# Nanobody edits at a site on Trichomonas vaginalis profilin

Target, profilin: MSAPTIETVKQSNPDWQNFVLFTEDGTNLLSTTEVKPEEITTWLGLFKDFDETIKAGLTYDGVHYHVHRFYDGLLYGRADPNIKKTNGFCLIKSQRSAEKKPIVLLFTFDLPATTARLVPAANKYLESVKEQFQ

Starting binder, a nanobody: QVQLVESGGGLVQPGGSLRLSCAASGSTSPIDVMGWYRQAPGEQRESVASMAVVGNTAYADSVKGRFTISRDNAKNTVALQMNSLKPEDTAVYYCHAELETPPRDPEYWGQGTQVTVSS

Predicted complex (target, then binder):
């Protein structure tokens, strides 16, 4: 069975504005935007330390997000509301079979969508497809 | 807007158990985090346990292994199973909720329920 494409991921997740799938070793697997290697390295670092991560936030596709929640393998938050449009992000890390590096999903979304609905759905989706990527 | 109603407090002997429950009503936005804080007389209110809608939990070090938080997202209820209770657990316990409502995530508090651990 071949790995999902950008199109099939969008079909399964119509509320996602943009997304990036990558590995814990920094390999870009699939993305809807151009992503630099240093961005992936920075995002991987966000799982390490609560205080540093809250201070730094997450920047993606020219938007800066505040991290509102910091859990083991799961971060989410929102952009500054003063930009007229509040966007959300979620960063999820999931373990894979012993032969594969952990996979990481970054996705963004807009109002009226919420993390309360999207994060559980995204986690379920990621779990269903994660072994289909290299 | 959001009302939180606690139940289940009371008097119990050391080593006993209690189960606290809290139901949220009146929310037009999803509740991201529900949890419990406690306050003993003369002390600051402190976090005891919390649970995100996505299932992630956090516990104060002083209660790990003794307390278990659980949540029913469809009913907007949260419960705290408190086992192996100690006199140090005596406090007013407050239900807490944080909504996901940009630009702020407003938080709400219950009125509190007394838990007393004494012989």
């Amino acid at each position: 069975m071949s790995a999902p494409t950008i199109e099939t991921v969008k079909q399964s997740n119509p509320d996602w504005q943009n997304f990036v799938l990558f590995t814990e070793d920094g390999t870009n697997l699939l993305s809807t935007t151009e992503v630099k290697p240093e961005e992936i390295t920075t995002w991987l670092g966000l799982f390490k330390d609560f205080d540093e991560t809250i201070k730094a936030g997450l920047t993606y596709d020219g938007v800066h997000y505040h991290v509102h929640r910091f859990y083991d393998g799961l971060l989410y938050g929102r952009a500054d509301p003063n930009i007229k449009k509040t966007n959300g992000f979620c960063l999820i890390k999931s373990q894979r079979s012993a032969e594969k590096k952990p996979i990481v999903l970054l996705f963004t979304f807009d109002l009226p969508a919420t993390t309360a609905r999207l994060v559980p759905a995204a986690n379920k989706y990621l779990e269903s497809v994660k072994e289909q990527f290299q | 807007q959001v009302q939180l109603v606690e139940s289940g407090g009371g008097l119990v002997q050391p080593g006993g158990s209690l189960r606290l429950s809290c139901a949220a009503s009146g929310s037009t936005s999803p509740i991201d985090v529900m949890g419990w804080y406690r306050q003993a007389p003369g002390e600051q209110r402190e976090s005891v346990a919390s649970m995100a809608v996505v299932g992630n939990t956090a516990y104060a070090d002083s209660v790990k292994g003794r307390f278990t938080i659980s949540r029913d997202n469809a009913k907007n209820t949260v419960a705290l199973q408190m086992n192996s209770l100690k006199p140090e657990d005596t406090a007013v316990y407050y239900c807490h909720a944080e909504l996901e409502t940009p630009p702020r995530d407003p938080e709400y508090w219950g009125q509190g329920t007394q838990v007393t651990v004494s012989s």

The site combines a helical patch of profilin (Thr115, Ala116, Val119, Pro120, Asn123) with strand residues including His68, Arg69, Tyr71, Tyr76 and Arg78. All structures and outcomes here are model predictions, untested by experiment. Numbering is sequential along each chain, with no antibody scheme. Edited residues are the binder's, and their contacts are the target's. Each variant is compared with its parent, the best design so far.

## The CDR2 loop

V53I/V54L/P102S lengthens two CDR2 side chains and replaces a CDR3 proline; the starting binder has no reliable placement from which to read contacts. The resulting interface is plausibly more stable, and the variant becomes the parent. Ile53 rests on target Pro120, Leu54 lies against Val119, Pro120 and Asn123, and Ser102 grazes Arg78. The longer side chains may cover the largely nonpolar helical patch better, although no edit is isolated.

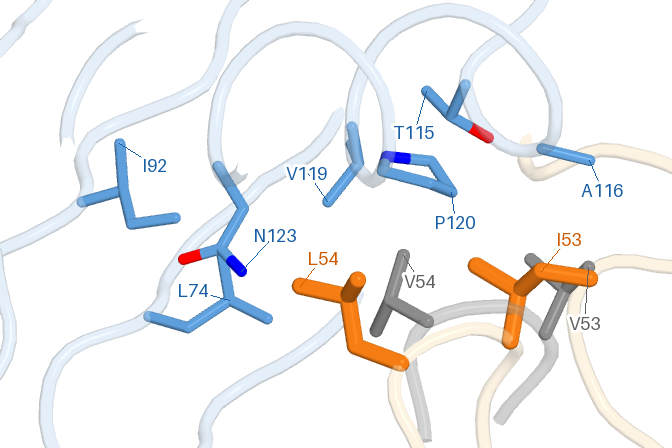
V54L and V53I near target Val119, Pro120 and Asn123, with old side chains gray, new ones orange and target residues blue. In every panel, a dashed line is a polar contact in that particular model; only those that persist from model to model count as bonds in the text.

A52G/I53L/L54I removes the methyl group touching target Tyr71 and swaps the isomers on the helical patch. It likely makes a looser binder than the parent. The model cannot place it with confidence. Hydrophobicity hardly changes, so side-chain branching or the flexibility of glycine may matter.

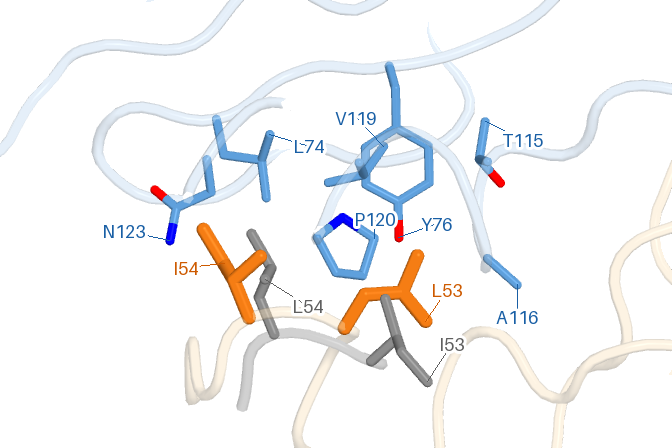
L54I and I53L near target Val119, Pro120 and Asn123.

## Charged and polar positions in CDR1 and CDR3

D32Q/A52Y/E100N alters Ala52, beside target Tyr71, and two acids. Asp32 forms a salt bridge with Arg69 and a hydrogen bond with Tyr76, while Glu100 pairs with Arg78 and hydrogen-bonds to Thr115. The set is predicted to be strongly affinity-reducing. No dependable pose remains, perhaps because neutral amides cannot replace the two salt bridges.

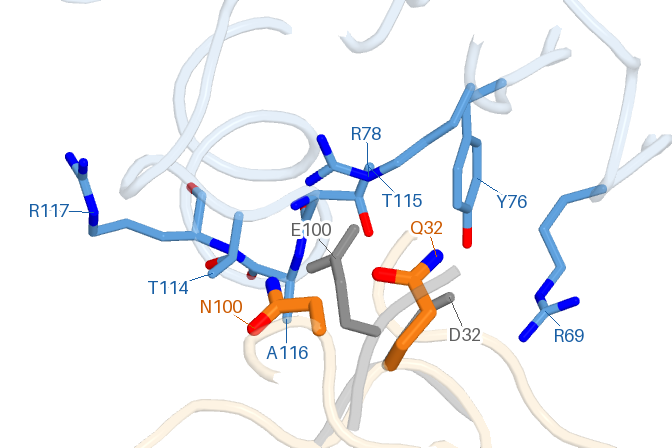
E100N and D32Q overlaid on the parent's pose, near target Arg69, Tyr76 and Arg78.

I53F/T101Q/S102D replaces Ile53 on target Pro120, Ser102 at the edge of Arg78, and Thr101, which contacts Arg69 and Tyr76 and makes a backbone hydrogen bond to His68. The interface is plausibly much less stable. Its geometry becomes uncertain; phenylalanine and glutamine may be too large for these positions.

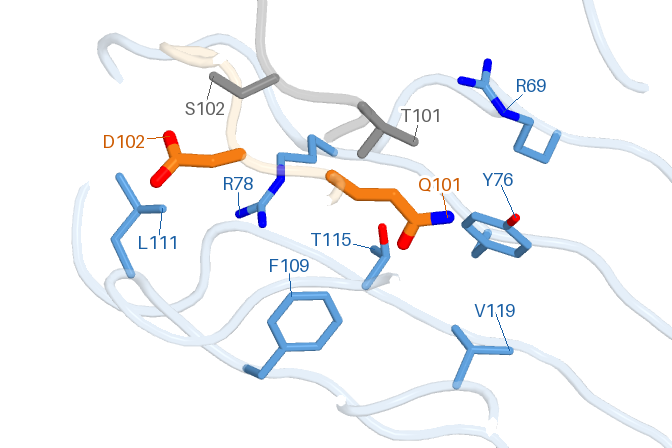
T101Q and S102D overlaid on the parent's pose, near target Arg69, Tyr76 and Arg78.

D32E/L54I/R104L lengthens the acid paired with target Arg69, rebranches Leu54 on the helix, and replaces Arg104, which has no lasting contact. Binding is likely looser. No clear pose emerges despite the retained charge at 32, suggesting that reach there or shape at 54 matters.

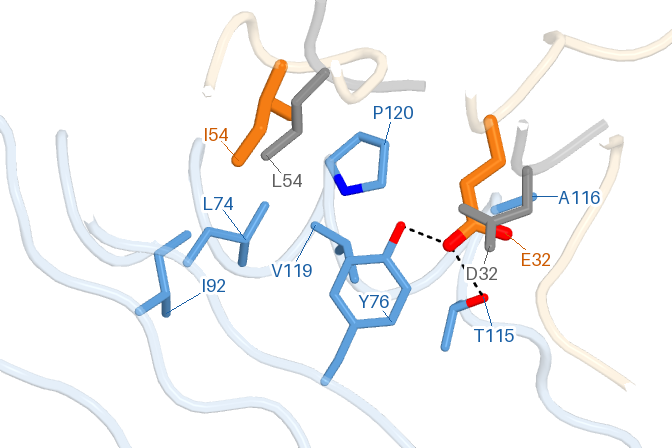
L54I and D32E near target Tyr76, Val119 and Pro120.

L54F/L99R/E100Y changes Leu54 on the helix, Leu99, which brushes target Ala116, and Glu100, the partner of Arg78. The predicted effect is a large loss of affinity. The complex is unresolved. Removing an acid while adding an arginine probably suits this arginine-bearing surface poorly.

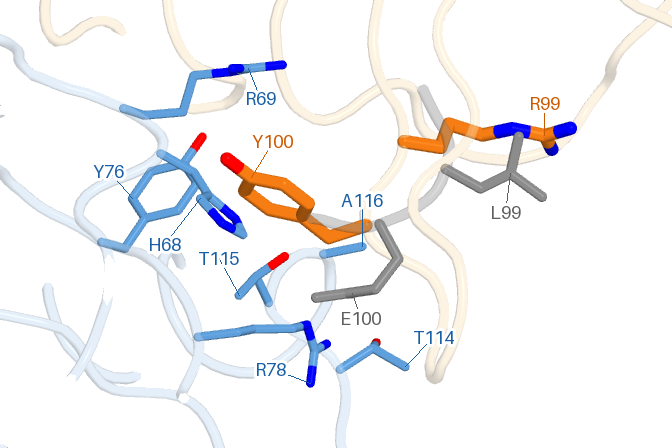
E100Y and L99R near target Arg69, Arg78 and Thr115.

## Around target Tyr71 and the helix

L54V/N56I/E98F shortens Leu54 on the helix, replaces Asn56 against target Tyr71, and removes the acid through which Glu98 pairs with Arg69. The interface is plausibly far less stable. The binder has no settled position, which could reflect the missing salt bridge or reduced helix coverage.

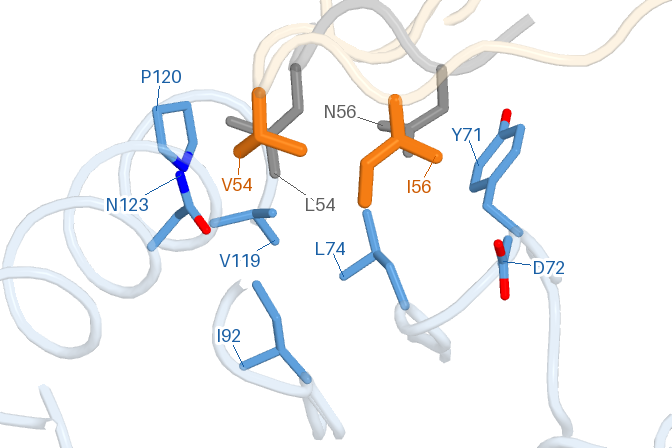
L54V and N56I near target Tyr71, Val119 and Pro120.

P30V/A52F/N56I replaces Pro30, which lies on target Ala116, and both Ala52 and Asn56, which touch Tyr71. It likely makes a much tighter binder and becomes the parent. Phe52 and Ile56 both meet Tyr71, while Val30 only skims Thr114. Binder Ile53 gains contact with Tyr76 and Val119, and Thr101 trades packing on His68 for Arg78. Larger nonpolar groups probably bury the Tyr71 ring better. N56I also appears in the preceding variant, so that loss probably stems from its companions.

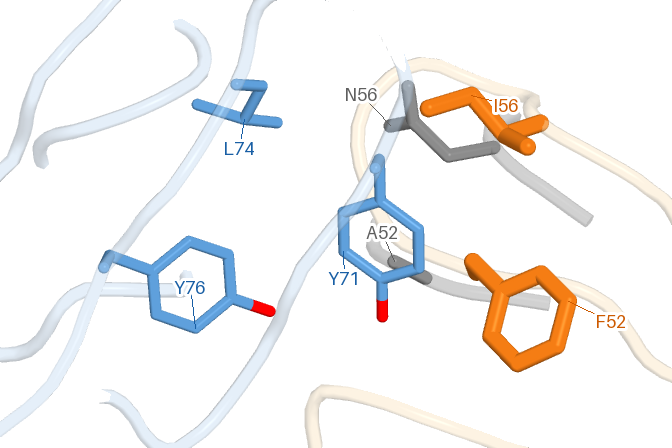
N56I and A52F near target Tyr71, Leu74 and Tyr76.

L54Y/S102D changes Leu54, now against target Leu74, Val119, Pro120 and Asn123, and Ser102, now without a persistent contact. The pair is predicted to reduce affinity sharply. No trustworthy pose is found. A rigid ring may fit poorly at 54, but S102D occurs in an earlier losing variant too and could contribute.

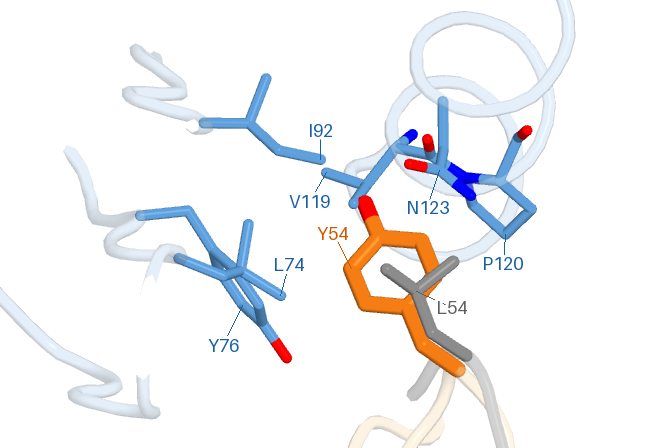
L54Y overlaid on the parent's pose, near target Leu74, Val119, Pro120 and Asn123.

## CDR3 and the neighboring loops

V33I/L99A/E100M alters Val33, which contacts target Arg69, Leu99, which grazes it, and Glu100, which bonds with His68, Arg78 and Thr115. The interface is plausibly much less stable. Ile33 still meets Arg69, Ala99 has no steady partner, and binder Thr101 leaves Arg78. Met100 fits against His68, Arg69, Tyr76, Gly77 and Thr115, but this packing apparently cannot compensate for the lost salt bridge and hydrogen bonds.

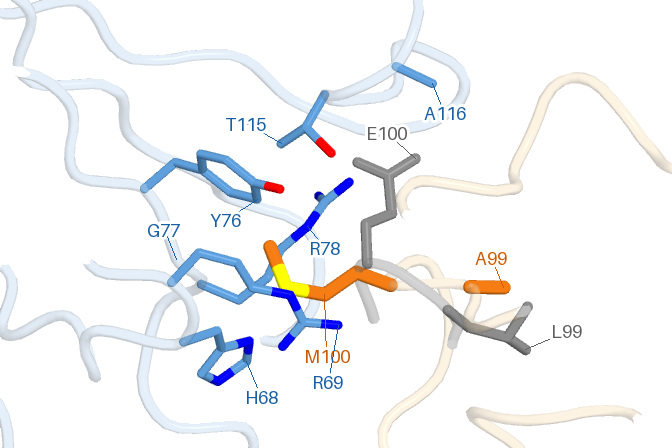
E100M and L99A near target His68, Arg69, Arg78 and Thr115.

L99E/P106L replaces Leu99, at the fringe of target Arg69, and Pro106, which has no regular contact. It likely makes a far tighter binder and is carried forward. Neither new side chain contacts more than its predecessor, so direct contacts do not explain the gain. Elsewhere, binder Asp32 reaches Ala116, Glu100 gains contact with Arg69 and a backbone hydrogen bond to Arg78, and Thr101 loses its packing on Arg78. Added negative charge or a reshaped CDR3 may be responsible.

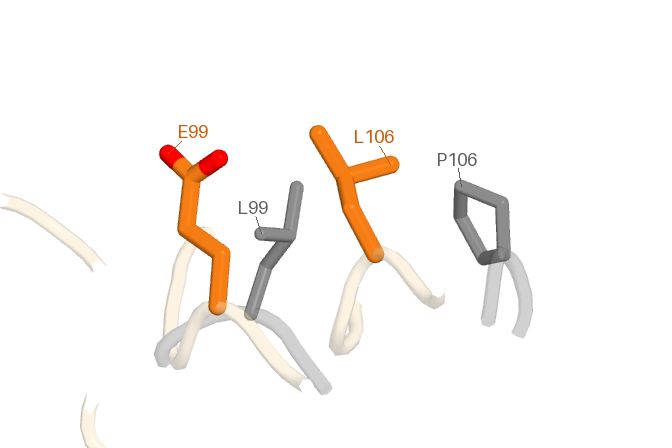
L99E and P106L, with no target residue near enough to draw.

D32S/L54I removes the acid that engages target Arg69, Tyr76 and Ala116, and rebranches Leu54, now on Pro120 and Asn123. The pair is predicted to be strongly affinity-reducing. Placement becomes unreliable. Serine cannot form the salt bridge, although L54I, present in two earlier losses, is also suspect.

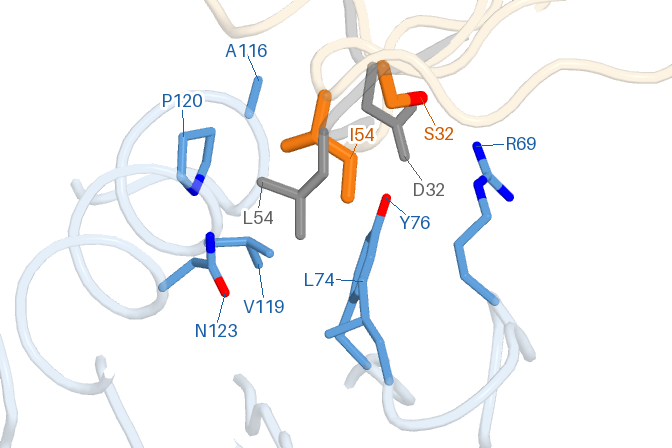
L54I and D32S overlaid on the parent's pose, near target Arg69, Tyr76, Pro120 and Asn123.

I31R/P103N changes Ile31, which just reaches target Ala116, and Pro103, which rests on Pro81. The interface is plausibly far less stable. Arg31 still brushes Ala116, but Asn103 has no stable contact and binder Ser102 loses the contact it has with Arg78 in this parent. Proline may hold the CDR3 tip in place, and the extra positive charge may also be unfavorable.

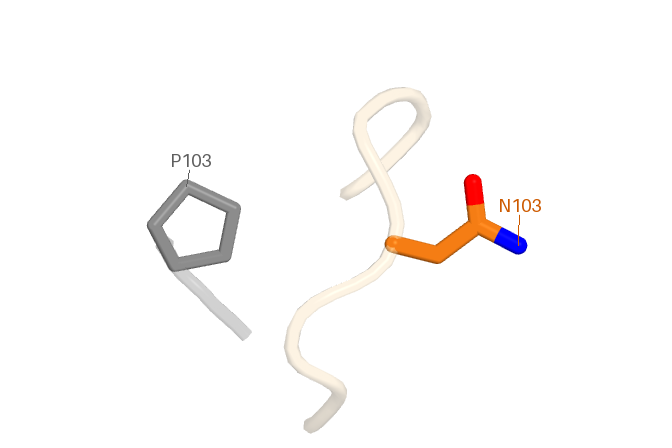
P103N with the parent laid onto the variant's pose and no target residue near enough to draw.

## The helical patch and strand face

L54E/E98K introduces an acid where Leu54 meets target Pro120 and Asn123, and reverses the charge paired with Arg69. Binding is likely much looser. The model settles on no pose. Lysine would repel Arg69, and glutamate would be costly to bury against proline.

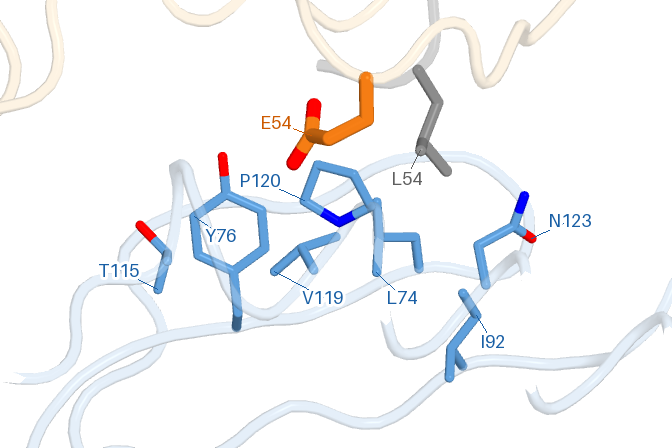
L54E near target Val119, Pro120 and Asn123.

I53N/L54G/R104V replaces Ile53, which spans target Tyr71, Tyr76, Val119 and Pro120, along with Leu54 on the helix and Arg104, which skims His68. The predicted effect is a large drop in affinity. The arrangement is again uncertain, probably because asparagine and glycine strip much of the nonpolar surface from CDR2.

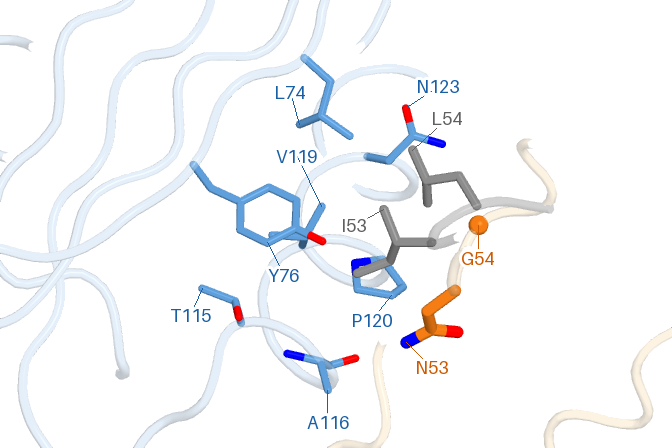
I53N and L54G overlaid on the parent's pose, near target Tyr76, Val119 and Pro120.

## The whole interface

The best design carries P30V/A52F/V53I/V54L/N56I/L99E/P102S/P106L. It has a confidently modelled interface and is predicted to bind far better than the start.

Final binder: QVQLVESGGGLVQPGGSLRLSCAASGSTSVIDVMGWYRQAPGEQRESVASMFILGITAYADSVKGRFTISRDNAKNTVALQMNSLKPEDTAVYYCHAEEETSPRDLEYWGQGTQVTVSS

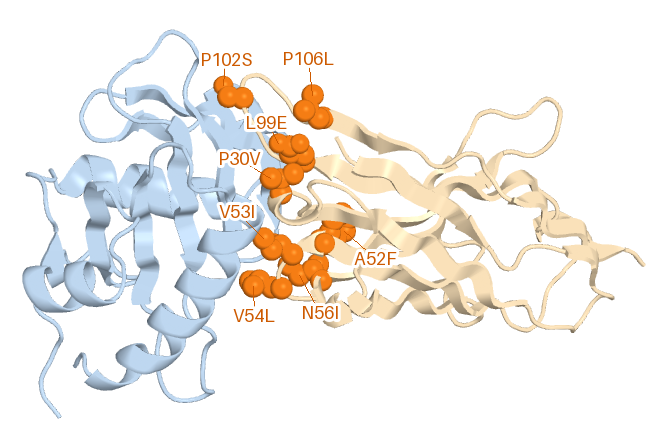
The final complex, with the target pale blue, the binder pale orange and side chains that differ from the start as orange spheres.

The predictions favor a nonpolar CDR2: Phe52 and Ile56 on target Tyr71, Ile53 between the tyrosines and the helix, and Leu54 on Pro120 and Asn123. They also favor acids facing the target's arginines, with binder Asp32, Glu98 and Asp105 paired to Arg69, and Glu100 paired to Arg78 while hydrogen-bonding to His68 and Thr115. Binder Pro103 adds a contact with target Pro81.

The predictions disfavor removing the acids at 32, 98 or 100, adding positive charge nearby, and replacing Ile53 or Leu54, even with an isomer. Because every variant combines edits, these preferences remain inferences about individual positions.